# Side-chain replacements in a minibinder against orotate phosphoribosyltransferase

The starting design was a 94-residue minibinder that laid its β-strands against loops and adjoining helices of orotate phosphoribosyltransferase from Leptospira borgpetersenii serovar Hardjo-bovis. All structures and binding outcomes described here were computed, and none was measured.

Target sequence: MKQKLLELILTHAYRYSEQPFTLASGKKSRHYFNCKEITLVPDRLELLCKFIVERHLDESGILKPQAFGGLTMGADPICYGISLEFRKQDKNIYPLIVRKFSKDHGTNKLVEGAVHEVKSCVIVDDVITTGGSTIQAIRSMRDSGIVVVQGICILDRQEGGMDAILAEGVQMFPIFKKSDFGNLEHE

Starting binder sequence: MTPMEKAEKAFEKLKEVLKENGLDLDPNWVLTEIELRIMVTNPKGKEFFVRVVFVNGRSYFSFYLLMDNGRPKFLAGYGSLEAILEMLEEISKI

Co-folded model of the target and the binder:
């Protein structure tokens, strides 16, 4: 299952250009990953979410995960796909959406979903560079009274994001690291 | 040492510091090689959730106050046992 995901990422998400891309972090790289080529395609999303659910989160003890959520839009298909996979096991694991901005009519909580049903979540992102978007989502969950127990992402670009998120007290578990794709050394 | 033995040692050190600050540890903790989840009660009956993540021989702490309505309120995160000593003293008095 993981090897198939690697092949899908290489085939559909990975891009190379001699003229570097400008990443969301502002850094330049000749190597770019658009994981929406996985998450917005039904069979690829299904494989990804089955792989994530098969990791078997420990659901015993205090404040075990009740939800998956992250910053819109990268996390949204992943969170809903995971939720539907858990429904196949007759489990309610709630998807949560974190908005980037509050509504025009004043400051509201940024977390959308059945927030009153859950006290704990796994934070989700697709690609992590500096960790800034993930940290924004973590802080939004906390503002809504939700403990962030861990995180997952499809790809860690190994640009310091894991350490930045860990400083917030959250360990991310990437499915892949940039280095898993061989010698992508020409930045 | 195995990762689980390292986690157990870290937890034993934390137990000592909790006791020194008058924080009563709930017996229903969760301890694994990668994390610790505990509930503590201060002398005034306030309840706190503490989560510890074990990564590369280091411990990362997150502290939550359990509000009267049952919802956790995030207080702070710390990257070492030494860094939490002042926080433990503070929550013992709330």

On the binder's third strand, R51 hydrogen-bonded to the backbone of target V149, and V55 rested against target L166 and Q171. On the fourth, Y60 met target L166 and Y64 met target V147. On the fifth, the G70 backbone bonded to target K119, and R71 to the target backbone at V118, S144 and G145. Beside them, binder P72 lay against target K119, G145 and V147, and binder F74 against target R142.

Each step altered the best design so far, the incumbent, and was compared with it.

## Step 1: V to R at position 55

Predicted binding worsened with V to R at position 55. Valine had fitted against target L166 and Q171, whereas the variant could not be placed with confidence. A long, charged side chain probably suited this partly nonpolar patch poorly. The starting design remained the incumbent.

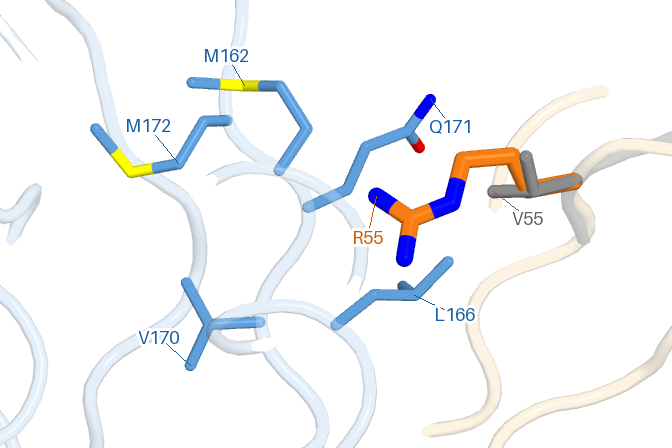
V to R at position 55, overlaid on the earlier pose, with the old side chain gray, the new one orange and target residues including L166 and Q171 blue. Only one of the repeated predictions is pictured each time, with dashes for its possible hydrogen bonds; the discussion ignores those that don't recur across predictions.

## Step 2: R to D at position 71

The computed verdict on R to D at position 71 was strongly detrimental. Arginine had bonded to the target backbone at V118, S144 and G145, and no reliable pose remained. Aspartate is short and cannot donate hydrogen bonds to carbonyls, a likely reason for the loss.

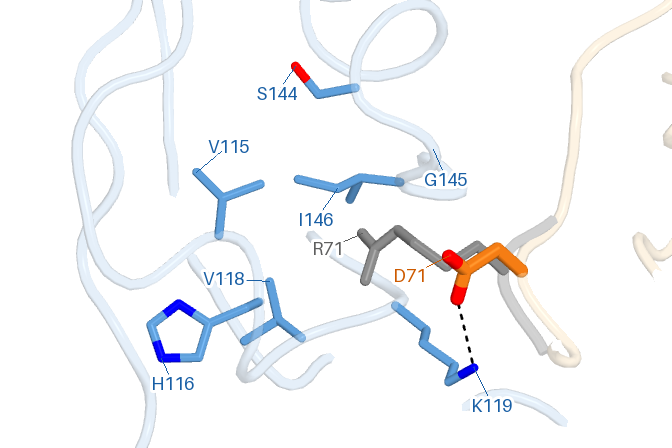
R to D at position 71, beside target V118, S144 and G145.

## Step 3: S to Y at position 62 and R to Y at position 71

Given S to Y at position 62 and R to Y at position 71, the binder was expected to bind far less strongly. Binder S62 had only grazed target G169, while R71 had held the target backbone. The variant's placement was uncertain, and the effects of the two tyrosines could not be separated.

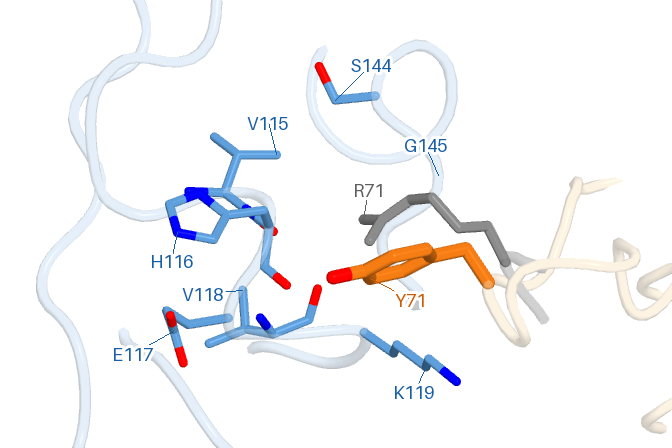
R to Y at position 71, overlaid on the earlier pose near target V118, S144 and G145.

## Step 4: G to A at position 77

Carrying G to A at position 77, the binder was predicted to bind far better than the incumbent. Glycine had made no lasting contact, but alanine settled against target E168, and binder Y64 gained a hydrogen bond to target R142. The added methyl group may have both filled a small gap and stiffened the fifth strand. This variant became the incumbent.

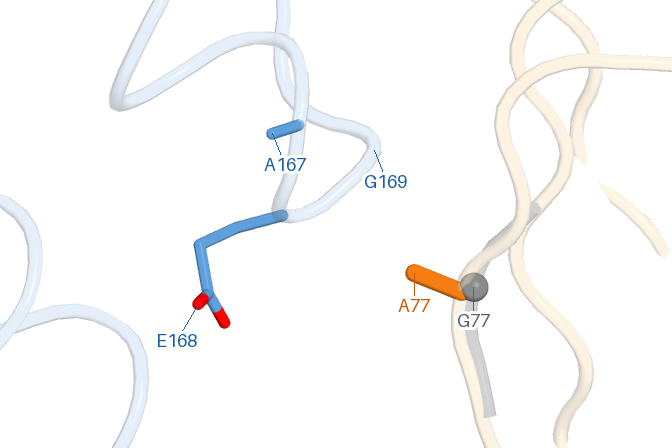
G to A at position 77, beside target A167, E168 and G169.

## Step 5: I to D at position 38

Modelled binding fell sharply with I to D at position 38. This second-strand isoleucine had only brushed target I62, yet the variant had no dependable pose. So light a contact did not explain the result; the charge may have disturbed the binder's own packing.

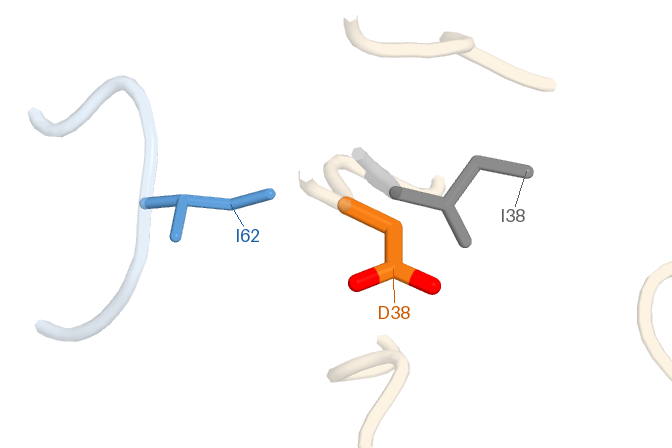
I to D at position 38, overlaid on the earlier pose near target I62.

## Step 6: R to M at position 71

R to M at position 71 was computed to be highly detrimental, and the binding geometry was left unresolved. Methionine is long and flexible but lacks arginine's hydrogen-bond donors, suggesting that reach alone did not satisfy the target backbone at V118, S144 and G145.

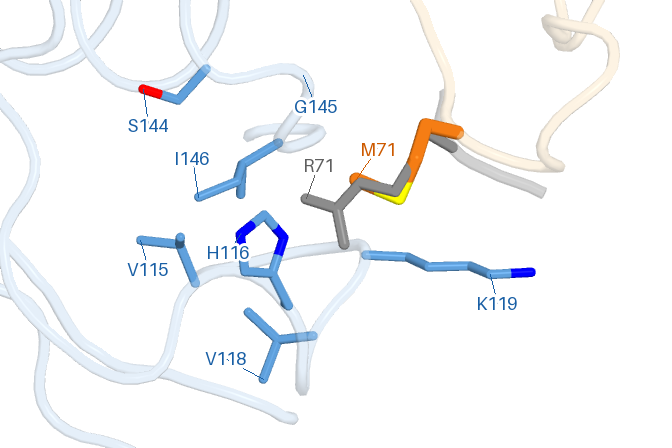
R to M at position 71, beside target V118, S144 and G145.

## Step 7: R to Q at position 71

With R to Q at position 71, the binder was expected to hold the target much less strongly. No convincing pose emerged. Glutamine can donate hydrogen bonds, but its shorter, neutral side chain probably could not bridge the target loops as arginine had.

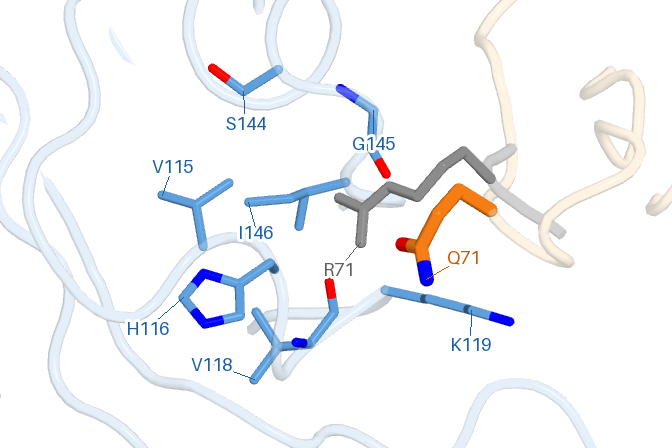
R to Q at position 71, overlaid on the earlier pose near target V118, S144 and G145.

## Step 8: Y to I at position 60

Bearing Y to I at position 60, the binder was predicted to bind worse than the incumbent. Isoleucine still touched target L166, but the hydrogen bond from binder Y64 to target R142 disappeared. The broad aromatic ring may have seated the fourth strand better than a branched side chain could.

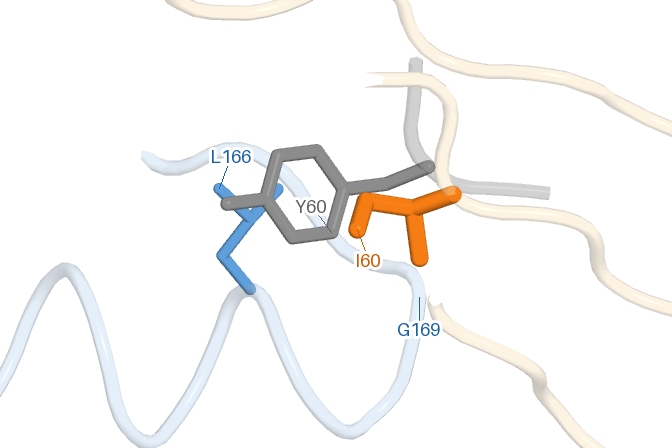
Y to I at position 60, beside target L166 and G169.

## Step 9: R to A at position 71

Predicted binding worsened greatly with R to A at position 71. Alanine kept no stable contact where arginine had bonded to the target backbone. Binder R37 also lost its packing and backbone hydrogen bond with target I62, and binder Y64 its bond to target R142. R71 therefore appeared to steady the interface well beyond its own site.

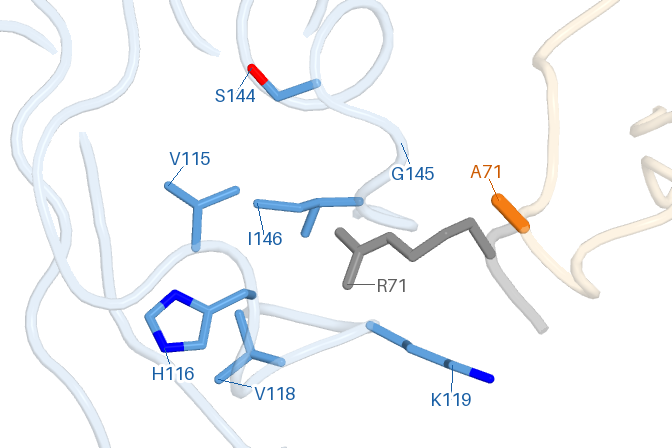
R to A at position 71, beside target V118, S144 and G145.

## Step 10: F to D at position 74

The modelled effect of F to D at position 74 was severely detrimental. The phenyl ring had lain against target R142, and the variant could not be positioned reliably. Although aspartate can pair with arginine, this site seemed to prefer a flat surface to an opposite charge.

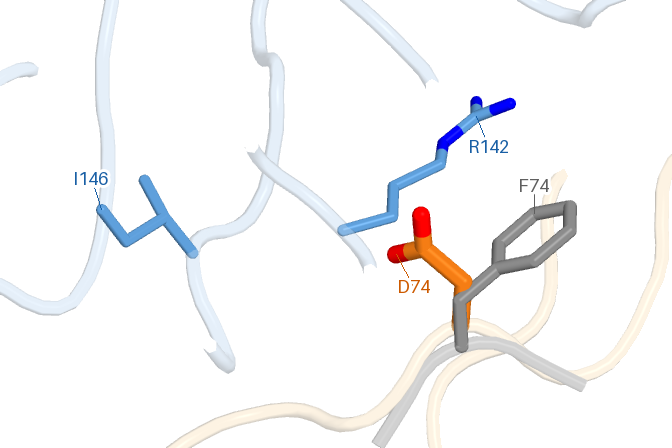
F to D at position 74, overlaid on the earlier pose near target R142 and I146.

## Step 11: Y to R at position 64

After Y to R at position 64, the binder was expected to bind far more weakly. Tyrosine had bonded to target R142 and covered target V147; with arginine, the pose was uncertain. The new positive charge may have repelled R142 while offering V147 a poorer packing surface.

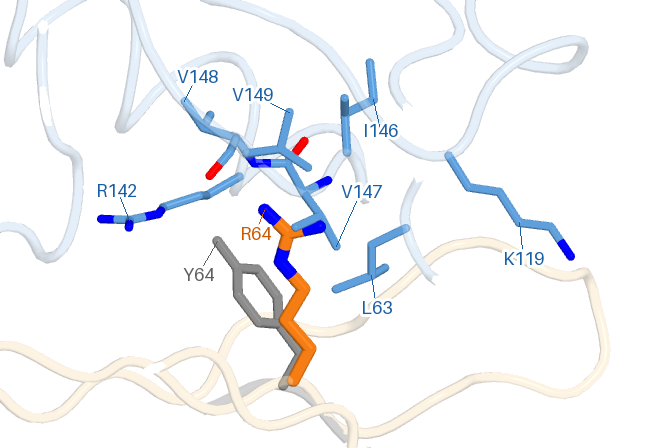
Y to R at position 64, overlaid on the earlier pose near target R142 and V147.

## Step 12: N to Q at position 28 and A to L at position 77

Carrying N to Q at position 28 and A to L at position 77, the binder was modelled as binding far worse than the incumbent. N28, in a binder loop, had skimmed target I62, and A77 had sat against target E168. No trustworthy pose remained. Leucine may have been too bulky, but neither replacement was tested alone.

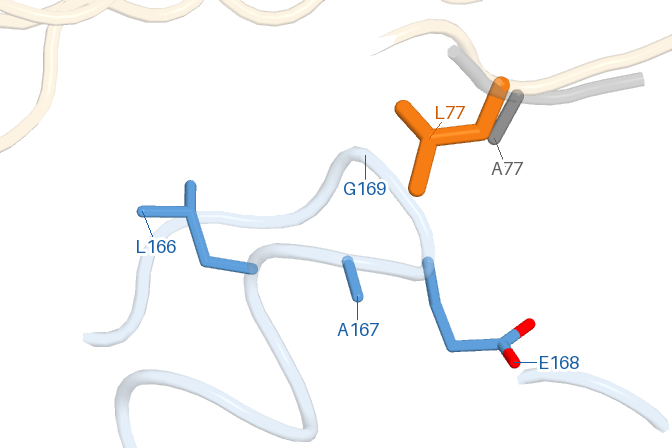
A to L at position 77, overlaid on the earlier pose near target A167, E168 and G169.

## Step 13: S to H at position 62 and R to A at position 71

Computed binding dropped steeply with S to H at position 62 and R to A at position 71. Serine had made only glancing contact with target R142 and G169, and the variant's placement was unresolved. Alanine at 71 had already been very damaging alone, and histidine did not rescue it.

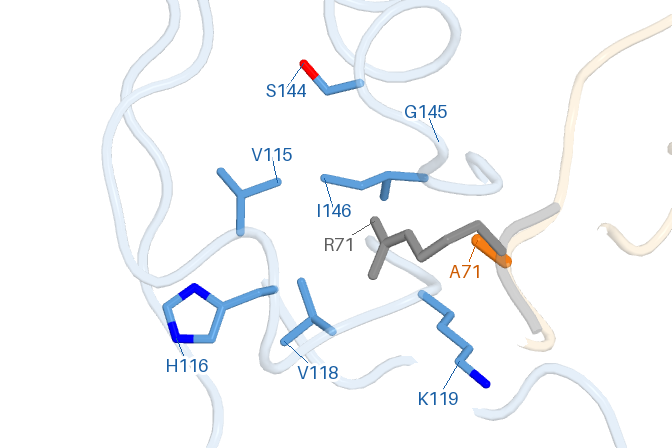
R to A at position 71, overlaid on the earlier pose near target V118, S144 and G145.

## Step 14: F to I at position 74

The prediction for F to I at position 74 was strongly unfavorable, with no well-defined pose. Isoleucine is hydrophobic but has no ring, suggesting that target R142 needed an aromatic partner, perhaps for a cation–π interaction. The incumbent still differed from the start only by A77.

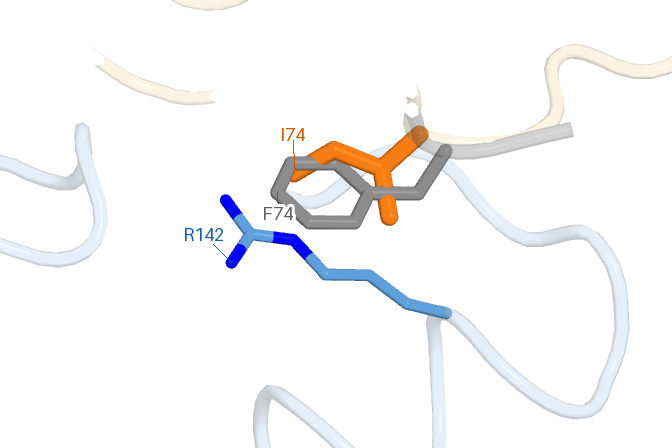
F to I at position 74, overlaid on the earlier pose near target R142.

## Step 15: P to F at position 72 and Y to R at position 78

Given P to F at position 72 and Y to R at position 78, the binder was expected to bind more strongly. Phenylalanine kept proline's contact with target V147 and exchanged target K119 and G145 for L63. Binder F49 also reached V147, although binder R71 lost its bond to the G145 backbone.

Neither residue at position 78 engaged the target steadily. Fuller hydrophobic packing was thus a plausible cause, but neither replacement was isolated. Both passed into the new incumbent.

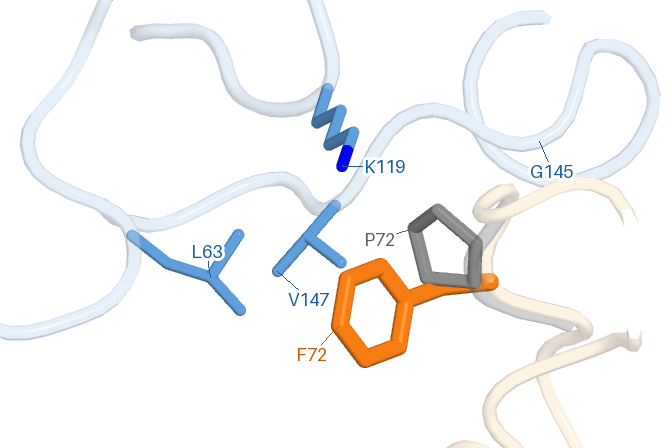
P to F at position 72, beside target L63, K119, G145 and V147.

## Step 16: R to F at position 37

With R to F at position 37, the binder was predicted to bind worse than the incumbent. This second-strand arginine had bonded to the backbone of target S60 and I62 and leaned on I62. Phenylalanine, unable to donate such bonds, made no lasting contact. Binder F49 also left target I62 and V147, and binder Y64 lost its bond to target R142, suggesting a wider loosening.

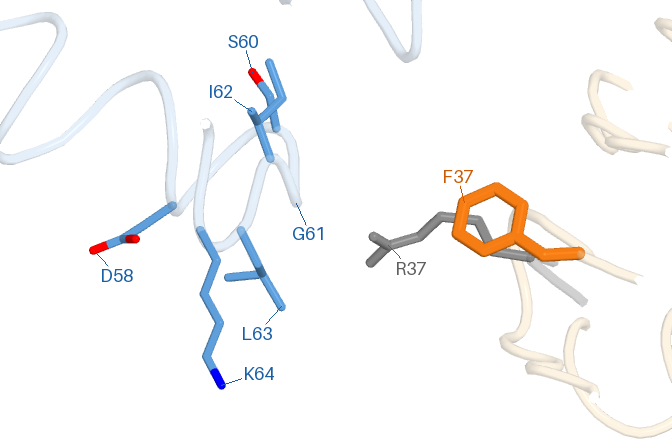
R to F at position 37, beside target S60, I62 and L63.

## Step 17: F to W at position 74

Predicted binding held about level with F to W at position 74. Tryptophan lay against target R142 as phenylalanine had, consistent with an aromatic preference. Hydrogen bonds to the target backbone appeared from binder S62 to G169, from Y64 to V148 and from the F72 backbone to G145, but brought no clear benefit. The incumbent kept F74.

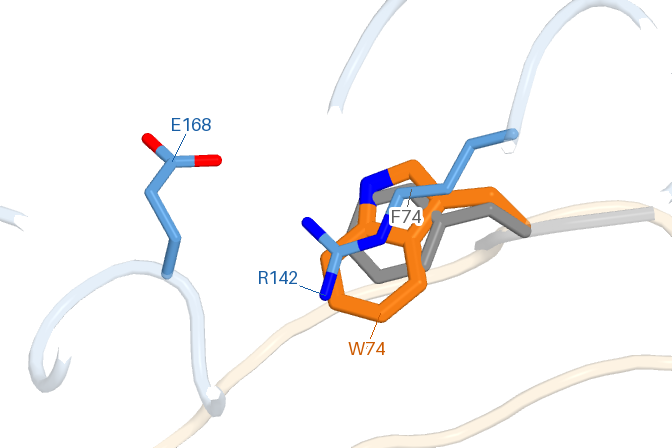
F to W at position 74, beside target R142 and E168.

## Step 18: R to Q at position 51

The computed verdict on R to Q at position 51 was strongly beneficial. Glutamine preserved arginine's packing and backbone hydrogen bond with target V149. Binder R37 gained contact with V149, binder F72 reached target K119, and binder Y64 bonded to the backbone of target V148.

That last bond had also appeared in step 17 without a gain, so it was unlikely to be the whole explanation. The smaller, neutral glutamine may have relieved crowding or repulsion near binder R37. The replacement was kept.

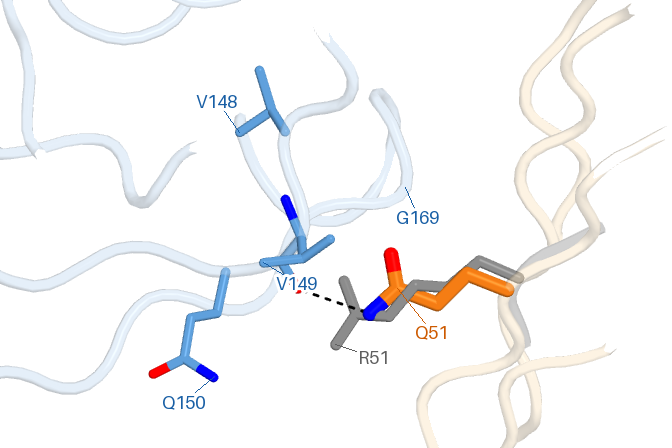
R to Q at position 51, beside target V148, V149 and Q150.

## The final design

The best design combined R to Q at position 51, P to F at position 72, G to A at position 77 and Y to R at position 78. It was predicted to bind far better than the start, with a confidently modelled interface.

Final binder sequence: MTPMEKAEKAFEKLKEVLKENGLDLDPNWVLTEIELRIMVTNPKGKEFFVQVVFVNGRSYFSFYLLMDNGRFKFLAARGSLEAILEMLEEISKI

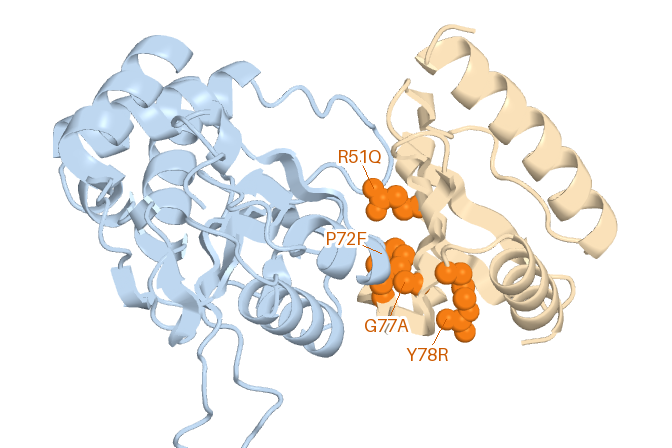
The whole final complex, with the target pale blue, the binder pale orange and the side chains that differ from the start as orange spheres.

## What this target wants from a binder

The predictions favored hydrogen-bond donors facing the target's exposed backbone. Binder R71, which finally bonded to target V115, V118 and S144, tolerated none of the replacements tried. Arginine also suited binder position 37, against target S60, I62 and L63, whereas the shorter glutamine was preferred at position 51, against target V149.

They also favored aromatic binder residues: phenylalanine or tryptophan at 74 against target R142, tyrosine at 64 against R142 and V147, and tyrosine at 60 against L166. Binder F49 and F72 covered target L63 and V147, though F72 was tested only alongside R78. Compact nonpolar side chains fitted the binder's positions 55 and 77, with valine against target L166 and Q171 and alanine against target E168.

The predictions argued against removing the binder's arginine at 71 or 37, losing the ring at 60 or 74, and introducing aspartate at 38 or arginine at 55 or 64. Glycine at 77 was much poorer than alanine, and leucine there was suspect, although that evidence came only from a paired replacement.